# Computational notebook: a nanobody against germin-like protein

The target is a germin-like protein from Pentapetalae.

Target sequence: MNGKFCKDPKLVTPNDFSFEGLHIPKNTSNPIGFTVTPVNVEQLPGLNTLGISMVRFDYAPNGLNPPHTHPRGTEIQVVLEGTLNVGFVTSFPDNRLFSKVLNKGDVFVFPIGLVHFQNNVGGTHVVAIASLSS

Starting nanobody, numbered sequentially along the chain: QVQLQESGGGLVQAGGSLRLSCAASGSDFSDDTMGWYRQAPGKQREFVAISLLTLKMYAGSVKGRFTISRDNAKNTVYLQMNSLEPEDTAVYYCNVGEDYVHYWGQGTQVTVSA

Predicted complex (target, then binder):
């Protein structure tokens, strides 16, 4: 009944459109050295049917969001703290690697459906924020 | 059920080489990320090498010395470790992952003596 946001329009409040605490880091003491703080419709009901979401990423030194795909969305990411190696591989048959080392304030786009990754190659903690289409 | 079995670890002198193997069962992983992590005593587990399709990634500390490869017919991933240093001493874990799900082997000890 309440799969996604289905609230009666008359009962909608500003709180349905806000999420607090994205500045709070998650612990990266895990085998991957990487954690995600999602802000999708589960955390922010007002996003229902709007086609976007946001995530915070935390990377310990040598932390890695390993190669993966998101078949339904393009991701745009900004580095807020530290230095992050990012990239994607284009579709078969070309299979070209597009990669770059991002510093604080640098932005990168991960096109829909392509294999991509992010890796903290620096010696300090990295914080990045990304928005995804969905 | 997914199972990962590592082998090939051991004791080697600095400058030596070892080849690790990880045989996977319970599914065909040809299109999945496979790789290697390691954990030294008192340290967190860290990324070593990962392979997905044509992409290969290495930790900076091992780039140029370690080579990841796969034999999809045998559902097996390998780590060739050359020019080993005492700092490479660790338990090496095989990993298979898709999105947020990670499968781990039990690990194989690599010890590099000075």
């Amino acid at each position: 009944m309440n799969g996604k946001f289905c609230k009666d329009p008359k009962l909608v409040t500003p709180n349905d459109f806000s999420f607090e605490g994205l500045h709070i880091p998650k612990n990266t003491s895990n085998p991957i050295g990487f954690t995600v703080t999602p802000v999708n419709v589960e955390q922010l009901p007002g996003l229902n049917t709007l086609g976007i979401s946001m995530v915070r990423f935390d990377y310990a030194p040598n932390g890695l969001n390993p190669p993966h795909t998101h078949p339904r969305g393009t991701e745009i990411q900004v580095v807020l703290e530290g230095t992050l190696n990012v990239g994607f591989v284009t579709s078969f048959p070309d299979n070209r690697l597009f990669s770059k080392v991002l510093n604080k304030g640098d932005v990168f786009v991960f096109p829909i459906g392509l294999v991509h990754f992010q890796n903290n190659v620096g010696g300090t903690h990295v914080v990045a924020i990304a928005s995804l289409s969905s | 059920q997914v199972q990962l079995q590592e082998s090939g670890g051991g004791l080697v002198q600095a400058g030596g080489s070892l080849r690790l193997s990880c045989a996977a069962s319970g599914s065909d992983f040809s299109d999945d990320t496979m790789g290697w992590y390691r954990q030294a005593p008192g340290k967190q587990r860290e990324f070593v090498a990962i392979s997905l399709l044509t992409l290969k990634m290495y930790a900076g500390s091992v780039k140029g010395r370690f080579t990841i490869s796969r034999d999809n017919a045998k559902n097996t991933v390998y780590l060739q470790m050359n020019s080993l240093e005492p700092e490479d001493t660790a338990v090496y874990y095989c990993n298979v992952g898709e999105d947020y799900v990670h499968y781990w082997g039990q690990g194989t000890q690599v010890t590099v003596s000075a």

All structures and effects in this notebook come from computation, with effects judged from interface scores; none has been measured in an experiment.

## Round 1: p.Thr54Tyr

This mutation replaces a small polar side chain in the binder's CDR2 with a large aromatic one. The predicted effect is neutral, and the starting design remains the incumbent. Thr54 only grazes the target's Val89 and Asn95 in the model, whereas Tyr54 lies firmly against both. The added contact brings no predicted gain. One possible reason is that a tyrosine here still leaves much of its polar, bulky ring without a strong partner.

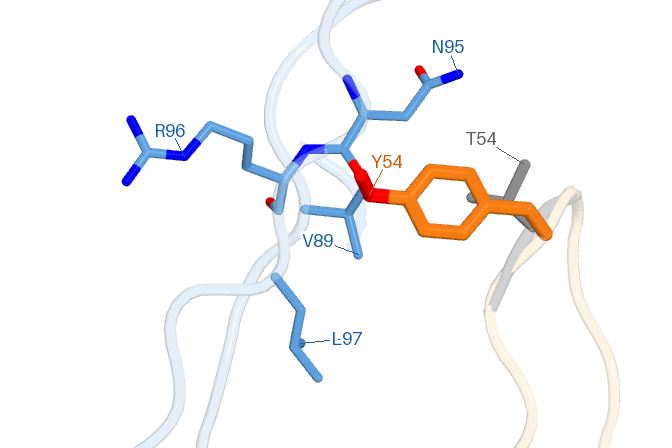
Close-up of p.Thr54Tyr, with the old side chain in gray, the new one in orange and the target's Val89, Asn95, Arg96 and Leu97 in blue. Each close-up shows one of several predicted models, with close polar atoms joined by dashes; some don't hold up in repeat predictions, and the text doesn't count them.

## Round 2: p.Leu55Pro

The mutation sits next door in CDR2, exchanging leucine for the rigid ring of proline. The variant is expected to be a weaker binder than the incumbent, so Leu55 is retained. In the incumbent, Leu55 nestles against the target's Pro67, Val89 and Phe117, an apolar group. With Pro55 the model offers no trustworthy placement, so none of these contacts can be counted on. Proline is also apolar, so the likely problem is its smaller, stiffer shape rather than its polarity.

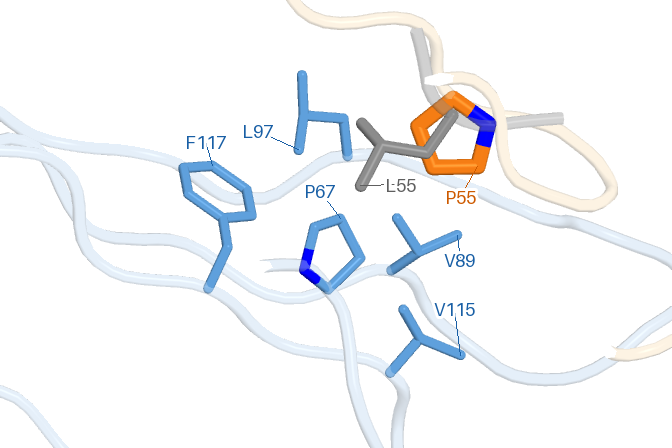
Close-up of p.Leu55Pro, laid onto the earlier design's pose, with the target's Pro67, Val89, Leu97, Val115 and Phe117.

## Round 3: p.Tyr100Ser

In CDR3, a large aromatic residue becomes a small polar one. By the score the variant is level with the incumbent, which stays in place. Tyr100 makes only a light contact with the target's Val36, and Ser100 settles into no lasting contact at all. Little is lost because, in this design, there is little to lose: the tyrosine's size is not yet being put to use.

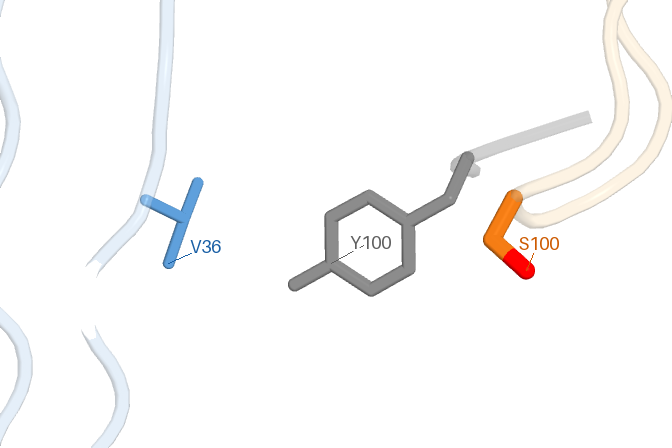
Close-up of p.Tyr100Ser, with the target's Val36.

## Round 4: p.Leu55Ser

Position 55 in CDR2 is tested again, this time with a short, polar serine. The predicted effect is negative, and the incumbent keeps its leucine. Leu55 lies against the target's Pro67, Val89 and Phe117; for Ser55, the model cannot settle on a dependable arrangement. Serine probably has too little apolar surface to replace what leucine offers to these three residues.

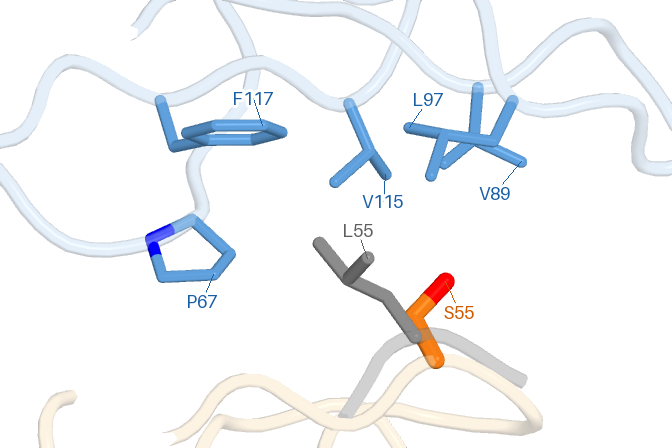
Close-up of p.Leu55Ser, laid onto the earlier design's pose, with the target's Pro67, Val89, Leu97, Val115 and Phe117.

## Round 5: p.Asp99Leu

Here a negatively charged CDR3 residue gives way to an apolar one. No real difference is predicted, and the incumbent is unchanged. Asp99 has no lasting contact with the target, while Leu99 reaches the target's Phe34. Leucine against phenylalanine is a sensible apolar pairing, yet the score does not reward it, and the contacts do not say why.

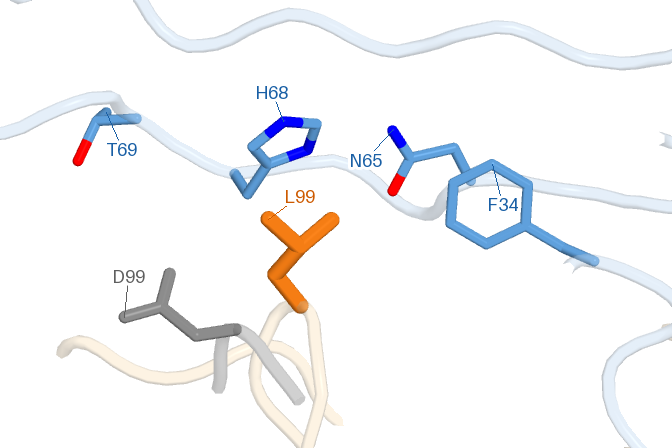
Close-up of p.Asp99Leu, with the target's Phe34, Asn65, His68 and Thr69.

## Round 6: p.Leu52Pro with p.Tyr100His

Two mutations are made together, one in CDR2 and one in CDR3. The pair is inferior by the score, and neither is carried forward. Leu52 starts out against the target's Pro67 and Val115, while Tyr100 only brushes Val36. In the double variant neither new side chain has a reliable modelled position. Losing leucine's apolar contacts is a plausible cause, but this round cannot divide the effect between the two mutations.

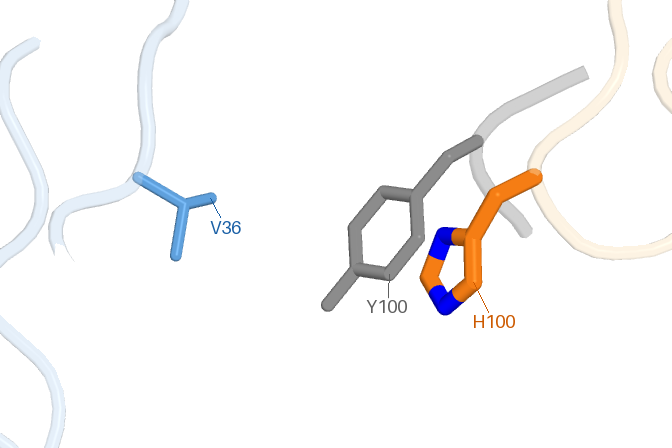
Close-up of p.Tyr100His, laid onto the earlier design's pose, with the target's Val36.

## Round 7: p.Leu55Phe

Position 55 now receives a larger side chain that is still apolar, but aromatic. The variant is expected to be a stronger binder, and it becomes the new incumbent. Leu55 touches the target's Pro67, Val89 and Phe117. Phe55 keeps all of these and adds Leu97 and Val115. The greater apolar surface of phenylalanine probably suits this cluster, whose members are themselves all apolar.

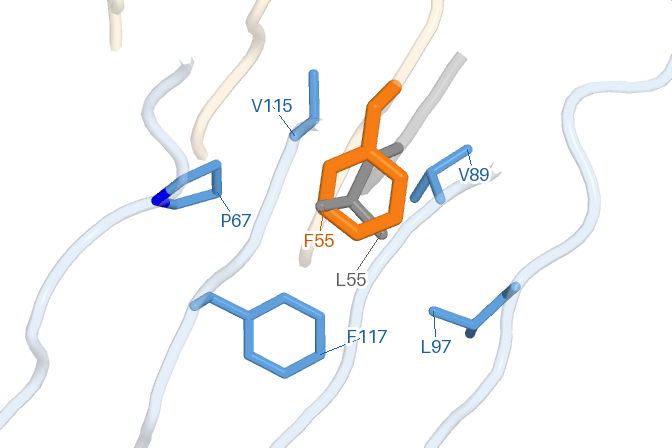
Close-up of p.Leu55Phe, with the target's Pro67, Val89, Leu97, Val115 and Phe117.

## Round 8: p.Thr33Asn with p.Ile50Trp

Working from the Phe55 design, this round changes CDR1 and CDR2 together. The predicted effect is strongly negative, and the incumbent stands. Thr33 uses its side chain to hydrogen-bond with the backbone of the target's Pro67, and Ile50 lies against that same proline. Neither Asn33 nor Trp50 has a confident position in the model. Both replacements are larger than the originals, so crowding around Pro67 is a possible explanation, though the two mutations cannot be separated.

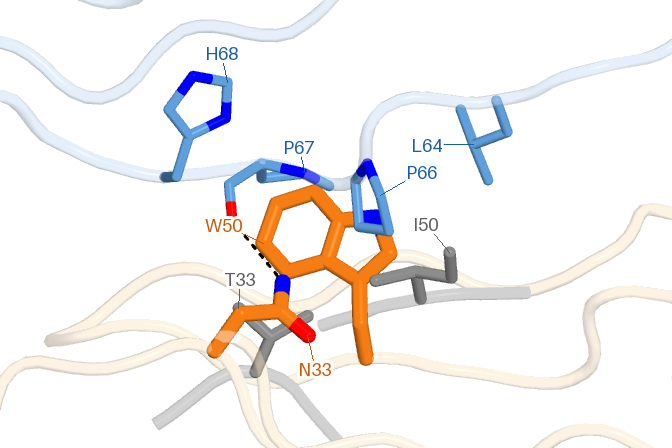
Close-up of p.Thr33Asn and p.Ile50Trp, with the target's Leu64, Pro66, Pro67 and His68.

## Round 9: p.Phe55Gln

The new phenylalanine in CDR2 is swapped for glutamine, which is polar and uncharged. By the score this is far inferior, and Phe55 remains. The incumbent's ring contacts the target's Pro67, Val89, Leu97, Val115 and Phe117. Gln55 has no modelled placement that can be trusted. Glutamine is not short, so lack of length alone is an unlikely culprit; a polar amide facing an apolar cluster is the more natural explanation.

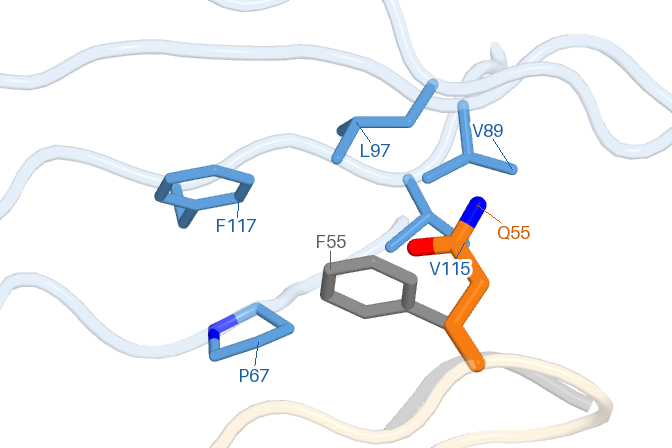
Close-up of p.Phe55Gln, laid onto the earlier design's pose, with the target's Pro67, Val89, Leu97, Val115 and Phe117.

## Round 10: p.Leu52Pro

The CDR2 mutation from round 6 returns, now alone and on the Phe55 design. It is expected to be a much weaker binder, and the incumbent is kept. Leu52 lies against the target's Pro67, His68 and Val115 here, and Pro52 finds no dependable pose. This shows that the proline is harmful by prediction without any change at position 100. Its rigid, compact ring probably cannot stand in for leucine's flexible side chain.

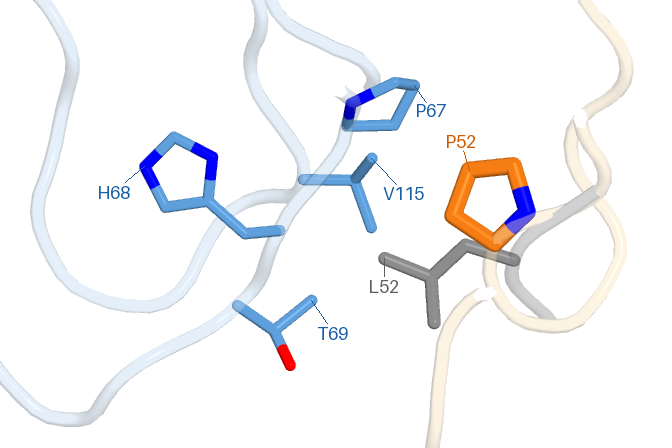
Close-up of p.Leu52Pro, laid onto the earlier design's pose, with the target's Pro67, His68, Thr69 and Val115.

## Round 11: p.Thr33Ser with p.Leu53His

This pair combines a conservative change in CDR1 with an apolar-to-polar change in CDR2. The predicted effect is positive, and the double variant becomes the incumbent. Ser33 preserves the side-chain hydrogen bond to the backbone of the target's Pro67, as expected from the hydroxyl it shares with threonine. His53, like Leu53 before it, only skims Thr69 and Val115. Elsewhere, the binder's Ile50 gains contact with the target's Pro66, and Tyr100 with Phe57. These gains may contribute, but the improvement belongs to the pair, not to either mutation alone.

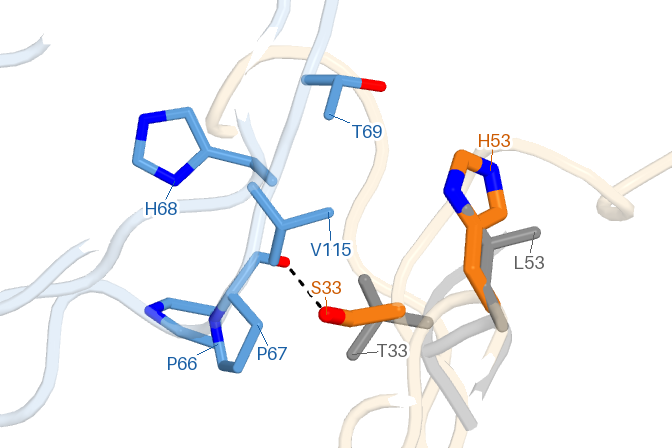
Close-up of p.Thr33Ser and p.Leu53His, with the target's Pro66, Pro67, His68, Thr69 and Val115.

## Round 12: p.Tyr100Phe

On the new incumbent, the CDR3 tyrosine loses its hydroxyl and keeps its ring. The score barely distinguishes the two, and Tyr100 stays. Tyrosine rests against the target's Phe34, Val36 and Phe57; phenylalanine retains the first two but not Phe57. The binder's Leu52 meanwhile picks up Thr69. Keeping the aromatic ring probably preserves most of what this position provides.

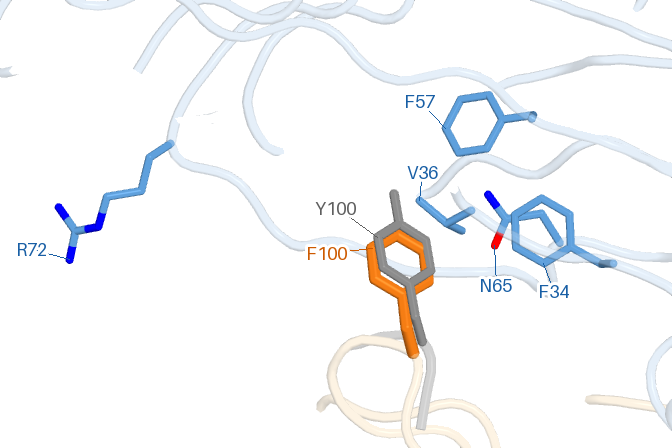
Close-up of p.Tyr100Phe, with the target's Phe34, Val36, Phe57, Asn65 and Arg72.

## Round 13: p.Phe55Met

Methionine, apolar and flexible but not aromatic, takes its turn at position 55 in CDR2. The variant is inferior by the score, so Phe55 is retained. Met55 still touches the target's Pro67, Val89, Val115 and Phe117 but gives up Leu97. Around it, the binder's His53 gains Val115 while Met57 loses Asn119. An apolar side chain can evidently be placed here, but the broad ring of phenylalanine seems to fill the site better.

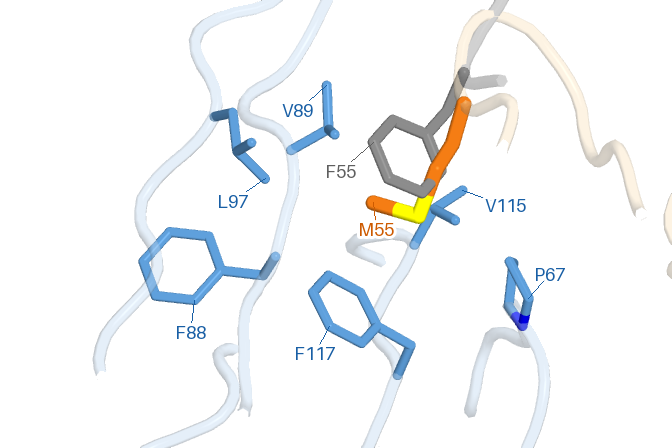
Close-up of p.Phe55Met, with the target's Pro67, Phe88, Val89, Leu97, Val115 and Phe117.

## Round 14: p.Tyr100Ser

The serine mutation of round 3 is repeated in CDR3, where Tyr100 now has firmer contacts. Even so, the predicted effect is neutral, and the incumbent holds. Tyr100 lies against the target's Phe34, Val36 and Phe57, and Ser100 keeps no lasting contact. The binder's Ile50 also loses Pro66, and Phe55 loses Val115. Such losses would suggest a penalty, so the contacts do not explain this result.

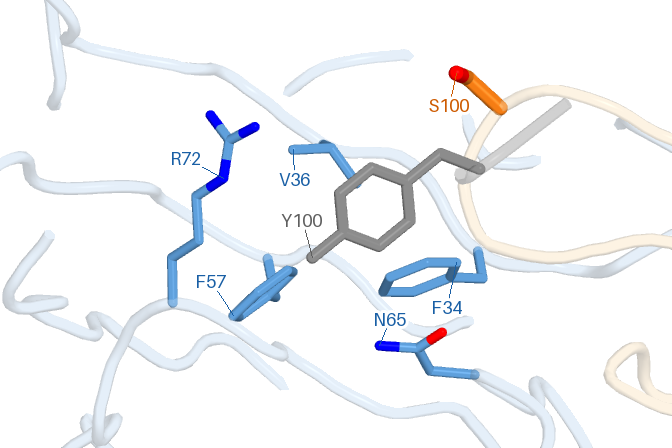
Close-up of p.Tyr100Ser, with the target's Phe34, Val36, Phe57, Asn65 and Arg72.

## Round 15: p.Asn95Ile

At the start of CDR3, a polar asparagine is replaced by a branched, apolar isoleucine. The variant is superior by the score and takes over as the incumbent. Both Asn95 and Ile95 touch the target's Ile32 only lightly. Other changes are mixed: the binder's His53 gains Val115, while Met57 loses Asn119 and Trp104 loses Ile32. An apolar residue is a better match for Ile32, but the listed contacts do not fully account for the gain.

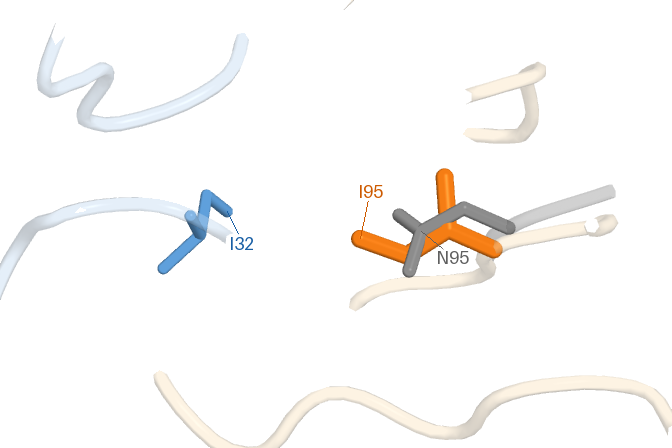
Close-up of p.Asn95Ile, with the target's Ile32.

## The resulting design

The last incumbent is the best design overall. It carries p.Thr33Ser, p.Leu53His, p.Leu55Phe and p.Asn95Ile, and is predicted to be a far stronger binder than the starting nanobody. Confidence in its modelled interface is moderate.

Final nanobody sequence: QVQLQESGGGLVQAGGSLRLSCAASGSDFSDDSMGWYRQAPGKQREFVAISLHTFKMYAGSVKGRFTISRDNAKNTVYLQMNSLEPEDTAVYYCIVGEDYVHYWGQGTQVTVSA

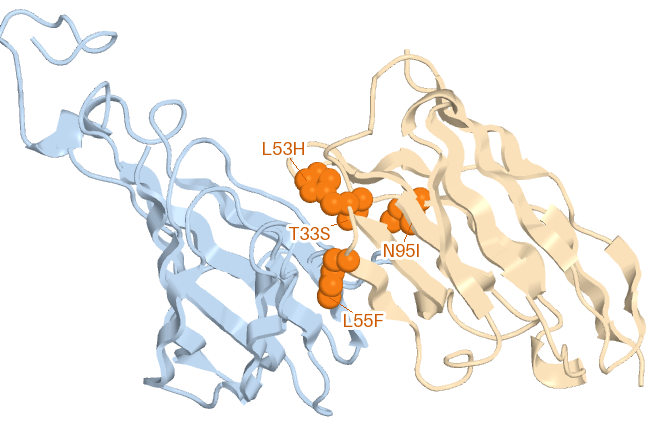
The whole final complex, with the target in pale blue, the binder in pale orange and the side chains that differ from the start as orange spheres.

## What this target wants from a binder

The predictions favor an apolar CDR2 surface centered on the target's Pro67. Position 55 gives the clearest lesson: it wants a large, apolar, aromatic side chain facing Pro67, Val89, Leu97, Val115 and Phe117. Phenylalanine surpasses leucine and methionine there, while proline, serine and glutamine are best avoided.

Position 52 favors leucine over proline, the only substitute tried. Ile50 also lies against Pro66 and Pro67, and its one replacement, tryptophan, was tested only alongside Asn33, so the blame for that poor result remains shared.

At position 33, a small hydroxyl side chain suits the hydrogen bond to the backbone of Pro67. Serine supports it as threonine does, but its own effect on predicted affinity is not separated from that of His53.

In CDR3, isoleucine is favored over asparagine at position 95, for reasons only partly visible. Position 100 is tolerant: tyrosine, phenylalanine and serine score alike, even though Tyr100 in the final model touches Phe34, Val36 and Phe57 and hydrogen-bonds to His70. Extra contacts from Tyr54 or Leu99 likewise bring no predicted benefit, so a new contact is not an improvement in itself.

Tyr37, Arg45, Phe47 and Trp104 in the framework, with Met57 in CDR2 and His102 in CDR3, complete the modelled interface. None was varied, so keeping them is the cautious choice rather than a tested rule.